# Reviewing a minibinder against a CBS domain-containing protein

Target, a CBS domain-containing protein (possibly one domain of it): MDTRIATTADGIMSRPVVTVPPGLEVGAIAGLIRKHRISGIPVVDPEDHVLGLISEYDLLAKTGGTAAEIMTTAVISVSPDTAISDVRQLLVSQHIGRLPVLSGGRLAGIISRGDLVALLATEWVCGVCGEPARGESPPASCPKCGGDTAGFTLQEQPPGP

Starting minibinder, 78 residues: MAEVTLKEKIDEDGRRYFRGTVEYDGETYEYEEEKLADIMIALVDLLKKLLPDKAVIITEIDKDGIIRPPLNPEYLLR

Structure prediction before any mutation:
Amino acid sequence: MDTRIATTADGIMSRPVVTVPPGLEVGAIAGLIRKHRISGIPVVDPEDHVLGLISEYDLLAKTGGTAAEIMTTAVISVSPDTAISDVRQLLVSQHIGRLPVLSGGRLAGIISRGDLVALLATEWVCGVCGEPARGESPPASCPKCGGDTAGFTLQEQPPGP
Amino acid sequence: MAEVTLKEKIDEDGRRYFRGTVEYDGETYEYEEEKLADIMIALVDLLKKLLPDKAVIITEIDKDGIIRPPLNPEYLLR
Repeated sequence: MDTRIATTADGIMSRPVVTVPPGLEVGAIAGLIRKHRISGIPVVDPEDHVLGLISEYDLLAKTGGTAAEIMTTAVISVSPDTAISDVRQLLVSQHIGRLPVLSGGRLAGIISRGDLVALLATEWVCGVCGEPARGESPPASCPKCGGDTAGFTLQEQPPGP
Repeated sequence: MAEVTLKEKIDEDGRRYFRGTVEYDGETYEYEEEKLADIMIALVDLLKKLLPDKAVIITEIDKDGIIRPPLNPEYLLR
């Protein structure tokens, strides 16, 4: 079993994913968010197709009785093969709190900023371009710029918010 | 029906960029961005304009950079 370095979404995504059906009442959704301390819940149909995403903002800013009525329906997702650097850009630069991972059109996992921050605690950083590489050892080369293994530095920082 | 493509490209200097197209109702829309996040947001924003009564979920990015719409976009709530 060789899992020393996570380079794609499937290596860091959380599963199983807490989800809700479109008819679930807002009060129950709020309870799930507080109980599980999650920043976003996918709304799915019985076949696990994503219909939308509910954030704490949706709960606070929108008026509606059900998941379907308050959910965000313009949702960016990634595949299990999406590179971590692209996932990081999506989560950080676009203020997206959680990123669903879809495989074959069905929900396979979810990635939060917290998942990325936990990875940074054992993260190597390319000294040439700043590209992160996760794991207990540096990669053989930078996946973005091709920089040498010797150019990576270990970044040991506690998780941020 | 909307047909969406997204391709990762390499410019003359070896830098990644992304080219996206949407074909809808005989019209073609094209975007180029340096960041995956920017091109995905541009595509989602356009698709919401073209299909205002449908949820727009950009669900997968293949290793070739093709964005696939949701399997059943007509299941979107009205």

The site combined a target strand running from A74 to V78 with a helix bearing D86, Q89 and L90. In the starting design, the binder's fourth strand paired with that strand through the backbones of V56 and I58. The binder's first helix laid L36, A37, M40, I41 and V44 across a surface that included target A74, I76 and L90, while binder R16 formed a salt bridge with target D86.

Every structure described here, and every gain, loss or tie, is a computational estimate rather than a measurement. Each step changed the incumbent, meaning the best design up to that point.

## 1. K48L and I58Q

Binder K48, on the first helix, hydrogen-bonded to target T73 and rested against A74. Binder I58 made backbone hydrogen bonds with target V75 and S77.

The variant was a poorer predicted binder, and the starting design stayed. It could not be placed reliably on the target. Leucine cannot make lysine's side-chain hydrogen bond, and glutamine put a polar group on the pairing strand, so either could have been responsible.

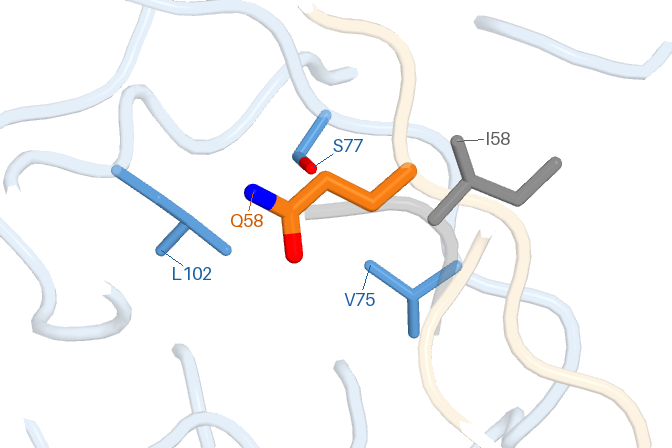
I58Q near target V75, S77 and L102, with the old side chain gray, the new one orange and target residues blue. Dashes in these pictures mark polar contacts in a single prediction; the text counts only contacts that most of the models share.

## 2. I58N and T59F

Both changes fell on the binder's pairing strand, where I58 bonded to target V75 and S77 and T59 lay against target L102.

The pair was predicted to be deleterious and left the binding mode uncertain. Asparagine favors strands less than isoleucine does, and phenylalanine may have been too bulky for threonine's place.

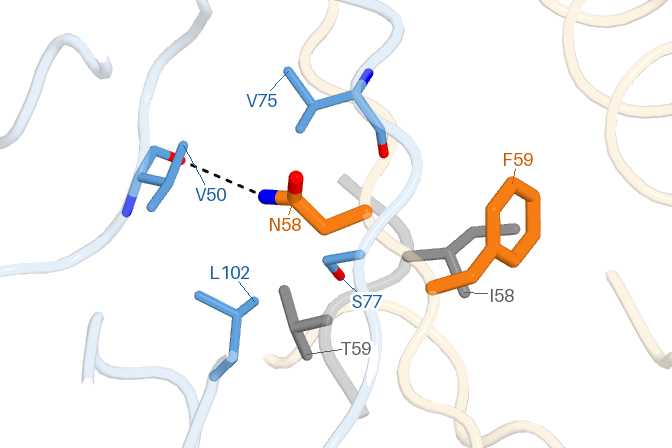
T59F and I58N beside target V50, V75, S77 and L102.

## 3. D38Q and K48P

On the binder's helix, D38 only grazed target Q94, while K48 contacted target T73 and A74.

These changes were predicted to destabilize the complex, and no dependable pose emerged. Proline was the likelier cause, since it lacks the backbone hydrogen a helix needs, but it was not tested alone.

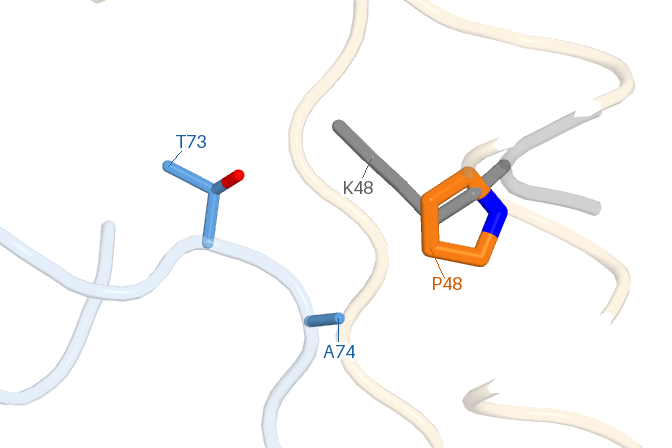
K48P next to target T73 and A74.

## 4. K48N and I58T

This step shortened binder K48, the partner of target T73 and A74, and replaced binder I58, which paired with target V75 and S77.

The result was inferior by the score, again without a trustworthy placement. Threonine keeps isoleucine's branching and suits strands, so any harm at 58 more plausibly came from lost hydrophobic bulk. Asparagine may also have been too short to reach target T73.

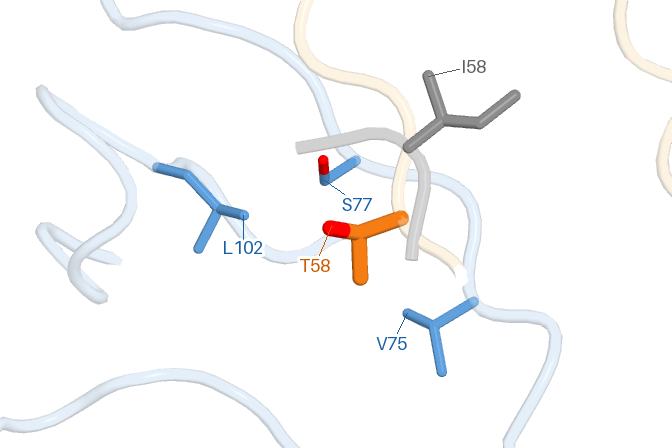
I58T with target V75, S77 and L102.

## 5. I58L and E60L

Binder I58 held the backbone pairing with target V75 and S77. Farther along the strand, binder E60 made only marginal contact with target S77.

This design was a far better predicted binder and became the incumbent, carrying both leucines forward. L58 kept the existing bonds. L60 extended the pairing with backbone hydrogen bonds to target S77 and S79, and its backbone also bonded to T82. On the binder's helix, L36 gained contact with target Q89 and L90, and I41 with H95.

Removing a negative charge near target D86 may have let the strand settle closer, bringing the helix with it. The two leucines arrived together, however, so neither could take sole credit.

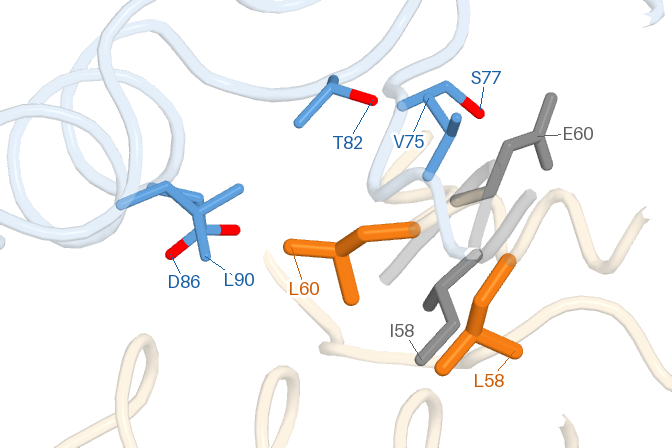
E60L and I58L, with the old binder laid onto the new pose, near target V75, S77, T82, D86 and L90.

## 6. A37S and K48F

Binder A37 sat against target L90, and binder K48 met target T73 and A74 from farther along the same helix.

The combination was predicted to be deleterious and was dropped. S37 still touched L90, and F48 kept the A74 contact but lost the hydrogen bond to T73. That loss may have mattered, as may the placement of a polar hydroxyl against a leucine.

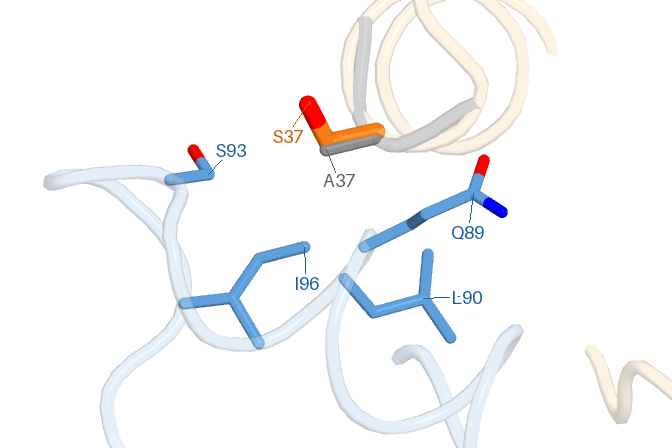
A37S among target Q89, L90, S93 and I96.

## 7. L36I and L58S

Binder L36 packed against D86, Q89 and L90 on the target helix. Binder L58 paired with target V75 and S77.

A far poorer predicted binder resulted, with no credible docked position. Serine was another polar replacement at 58 to accompany a lost pose, suggesting that a hydrophobic side chain helped hold the strand in place. Isoleucine's branching near the backbone could also have disturbed the helix packing at 36.

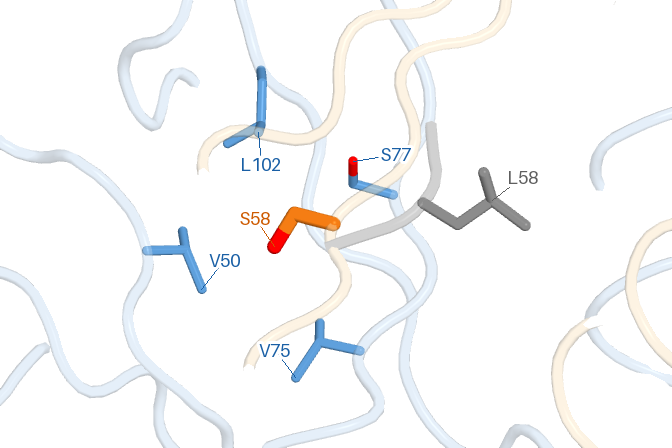
L58S near target V50, V75, S77 and L102.

## 8. K48Y and Y75L

Binder K48 contacted target T73 and A74. Binder Y75, on the fifth strand, had no consistent contact with the target.

The changes were predicted to be neutral, and the incumbent was kept. Y48 lay against A74 without the hydrogen bond to T73, and L75 just brushed target L51. The backbone of binder K54 gained a bond to target T73, while binder I57 lost its packing on target V75. The gains and losses may have offset each other, and the lysine's hydrogen bond appeared dispensable in this setting.

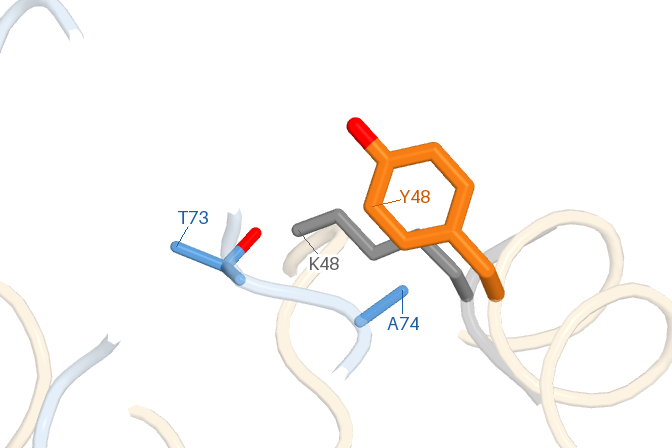
K48Y beside target T73 and A74.

## 9. A37K and D62H

Binder A37 packed against target L90. Binder D62, in the loop after the pairing strand, lightly touched target T82 and D86.

The pair was predicted to destabilize the complex greatly and was discarded. K37 contacted target S93 instead of L90, H62 hydrogen-bonded to target D86, and binder T59 lost its packing on target S77. A long, charged lysine probably fitted badly where a methyl group had met leucine. Whatever the new hydrogen bond offered, it did not rescue the design.

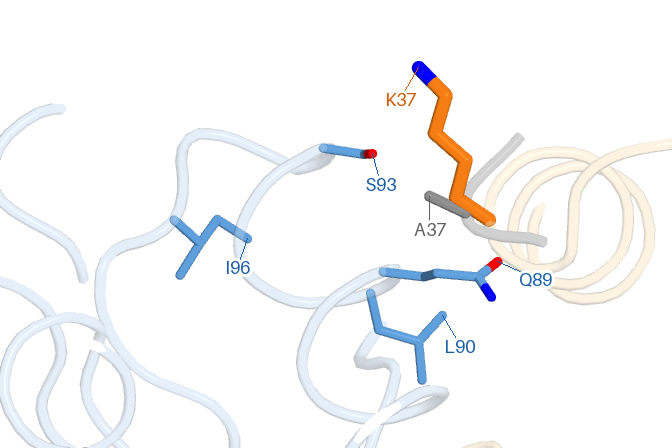
A37K with target Q89, L90, S93 and I96.

## 10. V44H and K48E

Binder V44 covered target A74 and I76. One helical turn away, binder K48 contacted target T73 and A74.

The variant was far inferior by the score, and its position on the target was unresolved. Histidine brought a larger, polar ring to a hydrophobic patch while glutamate reversed the neighboring charge. Either could have unseated the helix.

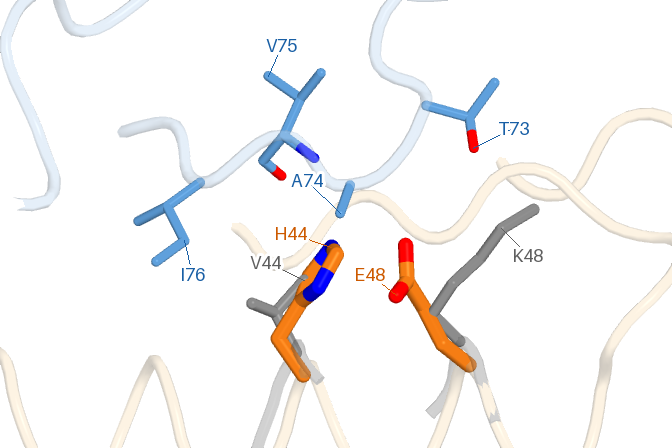
V44H and K48E facing target T73, A74, V75 and I76.

## 11. K54H and L60I

Binder K54, in the loop before the pairing strand, had only a glancing contact with target T73. Binder L60 made backbone bonds with target S77, S79 and T82.

This was a poorer predicted binder than the incumbent. H54 remained marginal. I60 preserved the pairing with S77 and S79 and touched target L90, but the bond to T82 disappeared. Side-chain shape may therefore have mattered at 60, although the histidine's contribution was not separated out.

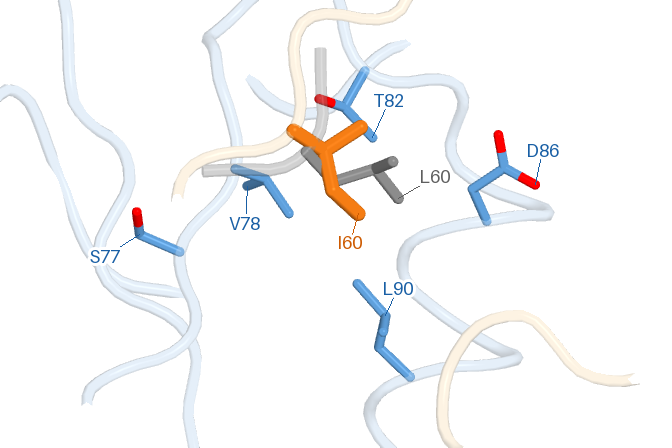
L60I near target S77, V78, T82, D86 and L90.

## 12. V56F and I57P

Binder V56 began the strand pairing with backbone bonds to target T73 and V75. Binder I57 packed against target V75.

The changes were predicted to be strongly deleterious, and no reliable complex was obtained. Proline restricts the backbone and removes a hydrogen-bond donor, which probably distorted the strand. Phenylalanine's bulk may have added to the trouble.

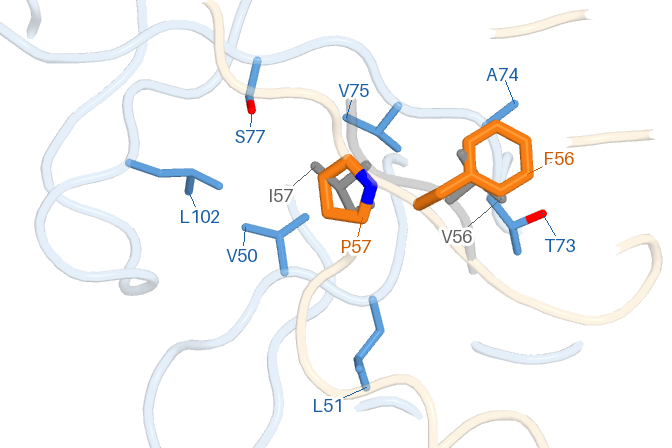
I57P and V56F with target V50, L51, T73, A74, V75, S77 and L102.

## 13. F18Y and D62P

Binder F18, on the second strand, scarcely reached target Q89. Binder D62 made faint contact with target T82 and D86.

Together the changes were predicted to be beneficial, and both passed into the new incumbent. Y18 hydrogen-bonded to Q89, and P62 packed against target D81. Tyrosine added a hydroxyl while keeping the aromatic ring. Proline removed a negative charge near two target aspartates and may have stiffened the loop. Either effect could explain the gain.

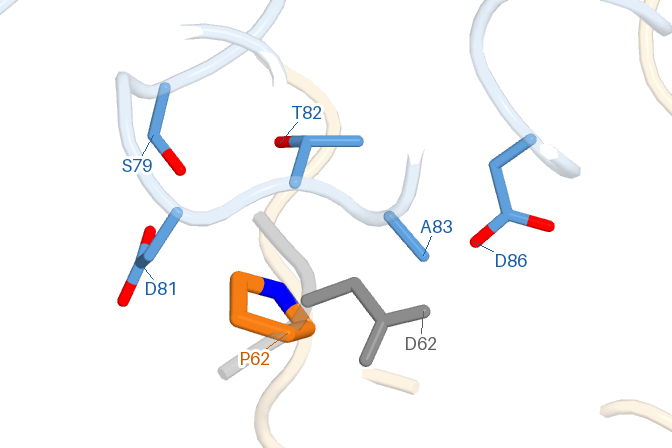
D62P beside target S79, D81, T82, A83 and D86.

## 14. K48I and R78N

Binder K48 still bonded to target T73 and touched A74. R78, the binder's last residue, made no lasting target contact.

The design was inferior by the score and was set aside. I48 packed against T73 and A74 without a hydrogen bond, N78 stayed clear of the interface, and binder P62 gained contact with target T82. Because tyrosine had been tolerated without that bond, the contacts did not fully explain the decline.

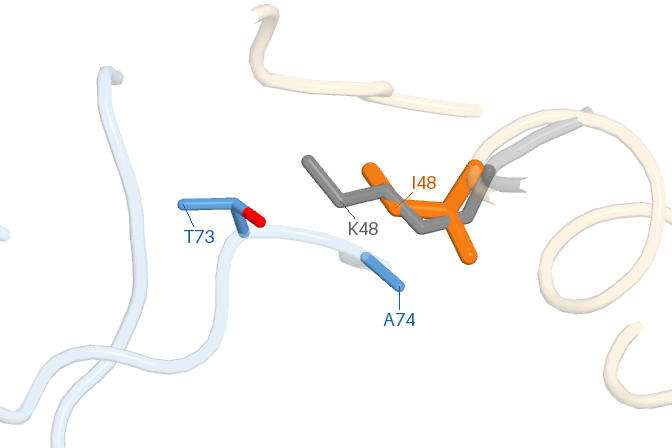
K48I against target T73 and A74.

## 15. Y18Q and I57Y

Binder Y18 hydrogen-bonded to target Q89, and binder I57 rested on target V50 and V75.

A poorer predicted binder came of this pair, so the incumbent stood. Q18 had no persistent target contact. Y57 bonded to the backbone of target V50 and packed against V50 and L102, but no longer against V75. The new contacts apparently did not make up for those surrendered at Q89 and V75.

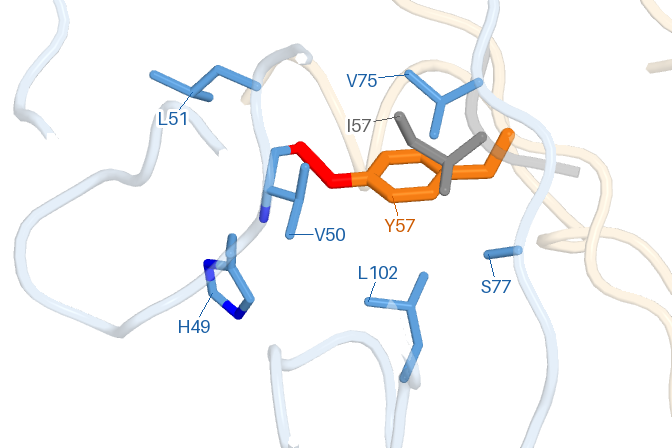
I57Y among target H49, V50, L51, V75, S77 and L102.

## 16. E8R and A55I

Binder E8, on the first strand, had no regular partner on the target. Binder A55, just before the pairing strand, touched target T73.

The predicted effect was neutral, and neither change was kept. R8 formed a salt bridge with target D86, and I55 packed against target L51 as well as T73. These additions may have been too exposed to contribute much, though the contacts alone did not account for the tie.

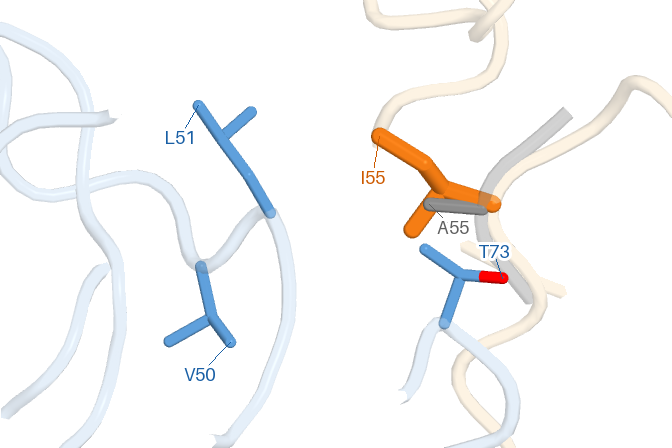
A55I near target V50, L51 and T73.

## 17. L58I and P62S

Binder L58 paired with target V75 and S77, and binder P62 lay against target D81.

Restoring isoleucine alongside the serine was predicted to destabilize the complex. I58 retained the backbone bonds, S62 touched target T82 instead of D81, and binder L60 lost its packing on target D86. A looser loop or the altered shape at 58 may have shifted the end of the strand.

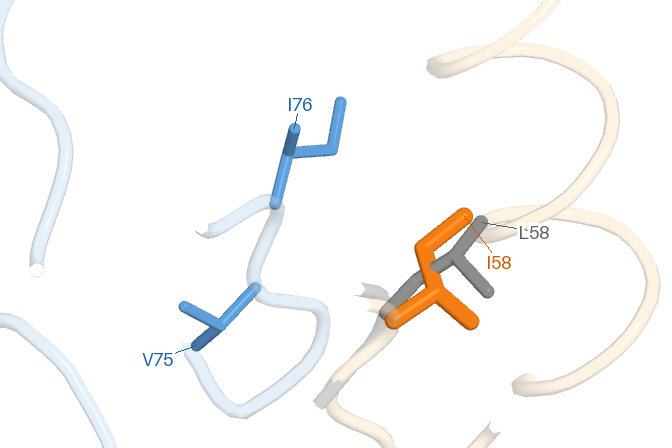
L58I beside target V75 and I76.

## The final design

The best design overall came from step 13. It carried F18Y, I58L, E60L and D62P, and was a far better predicted binder than the start, with a confidently modelled interface.

Final sequence: MAEVTLKEKIDEDGRRYYRGTVEYDGETYEYEEEKLADIMIALVDLLKKLLPDKAVILTLIPKDGIIRPPLNPEYLLR

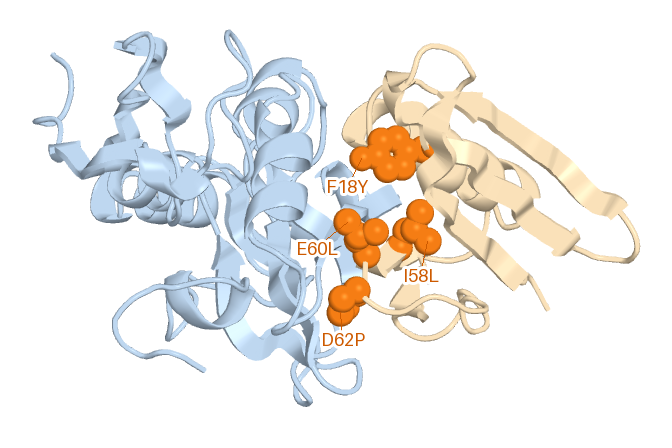
The whole final complex, with the target pale blue, the binder pale orange and side chains that differ from the start as orange spheres.

## What this target wants

The predictions favored a binder strand paired along the target from T73 to S79, through the backbones of V56, L58 and L60. Leucine at both 58 and 60 did best, and every design with a polar residue at 58 lost its pose. Binder I57 supplied hydrophobic contact with target V50 and V75, while T59 hydrogen-bonded to target S77.

On the binder's helix, the favored face was hydrophobic: L36 and a small A37 against target L90, M40 and V44 over target I76, and I41 against target H95 and I96. M40 and I41 were never varied. Lysine at 48 was never bettered, although a design with tyrosine matched it. At the margins, the predictions favored binder Y18 reaching target Q89 together with binder P62 beside target D81.

They disfavored designs with proline within the helix or pairing strand, or with polar replacements at 37, 44 or 58, and the best designs had shed the acids at 60 and then 62. Extra polar contacts with target D86 brought no net predicted gain. Since all changes came in pairs, these preferences for individual positions remain inferences.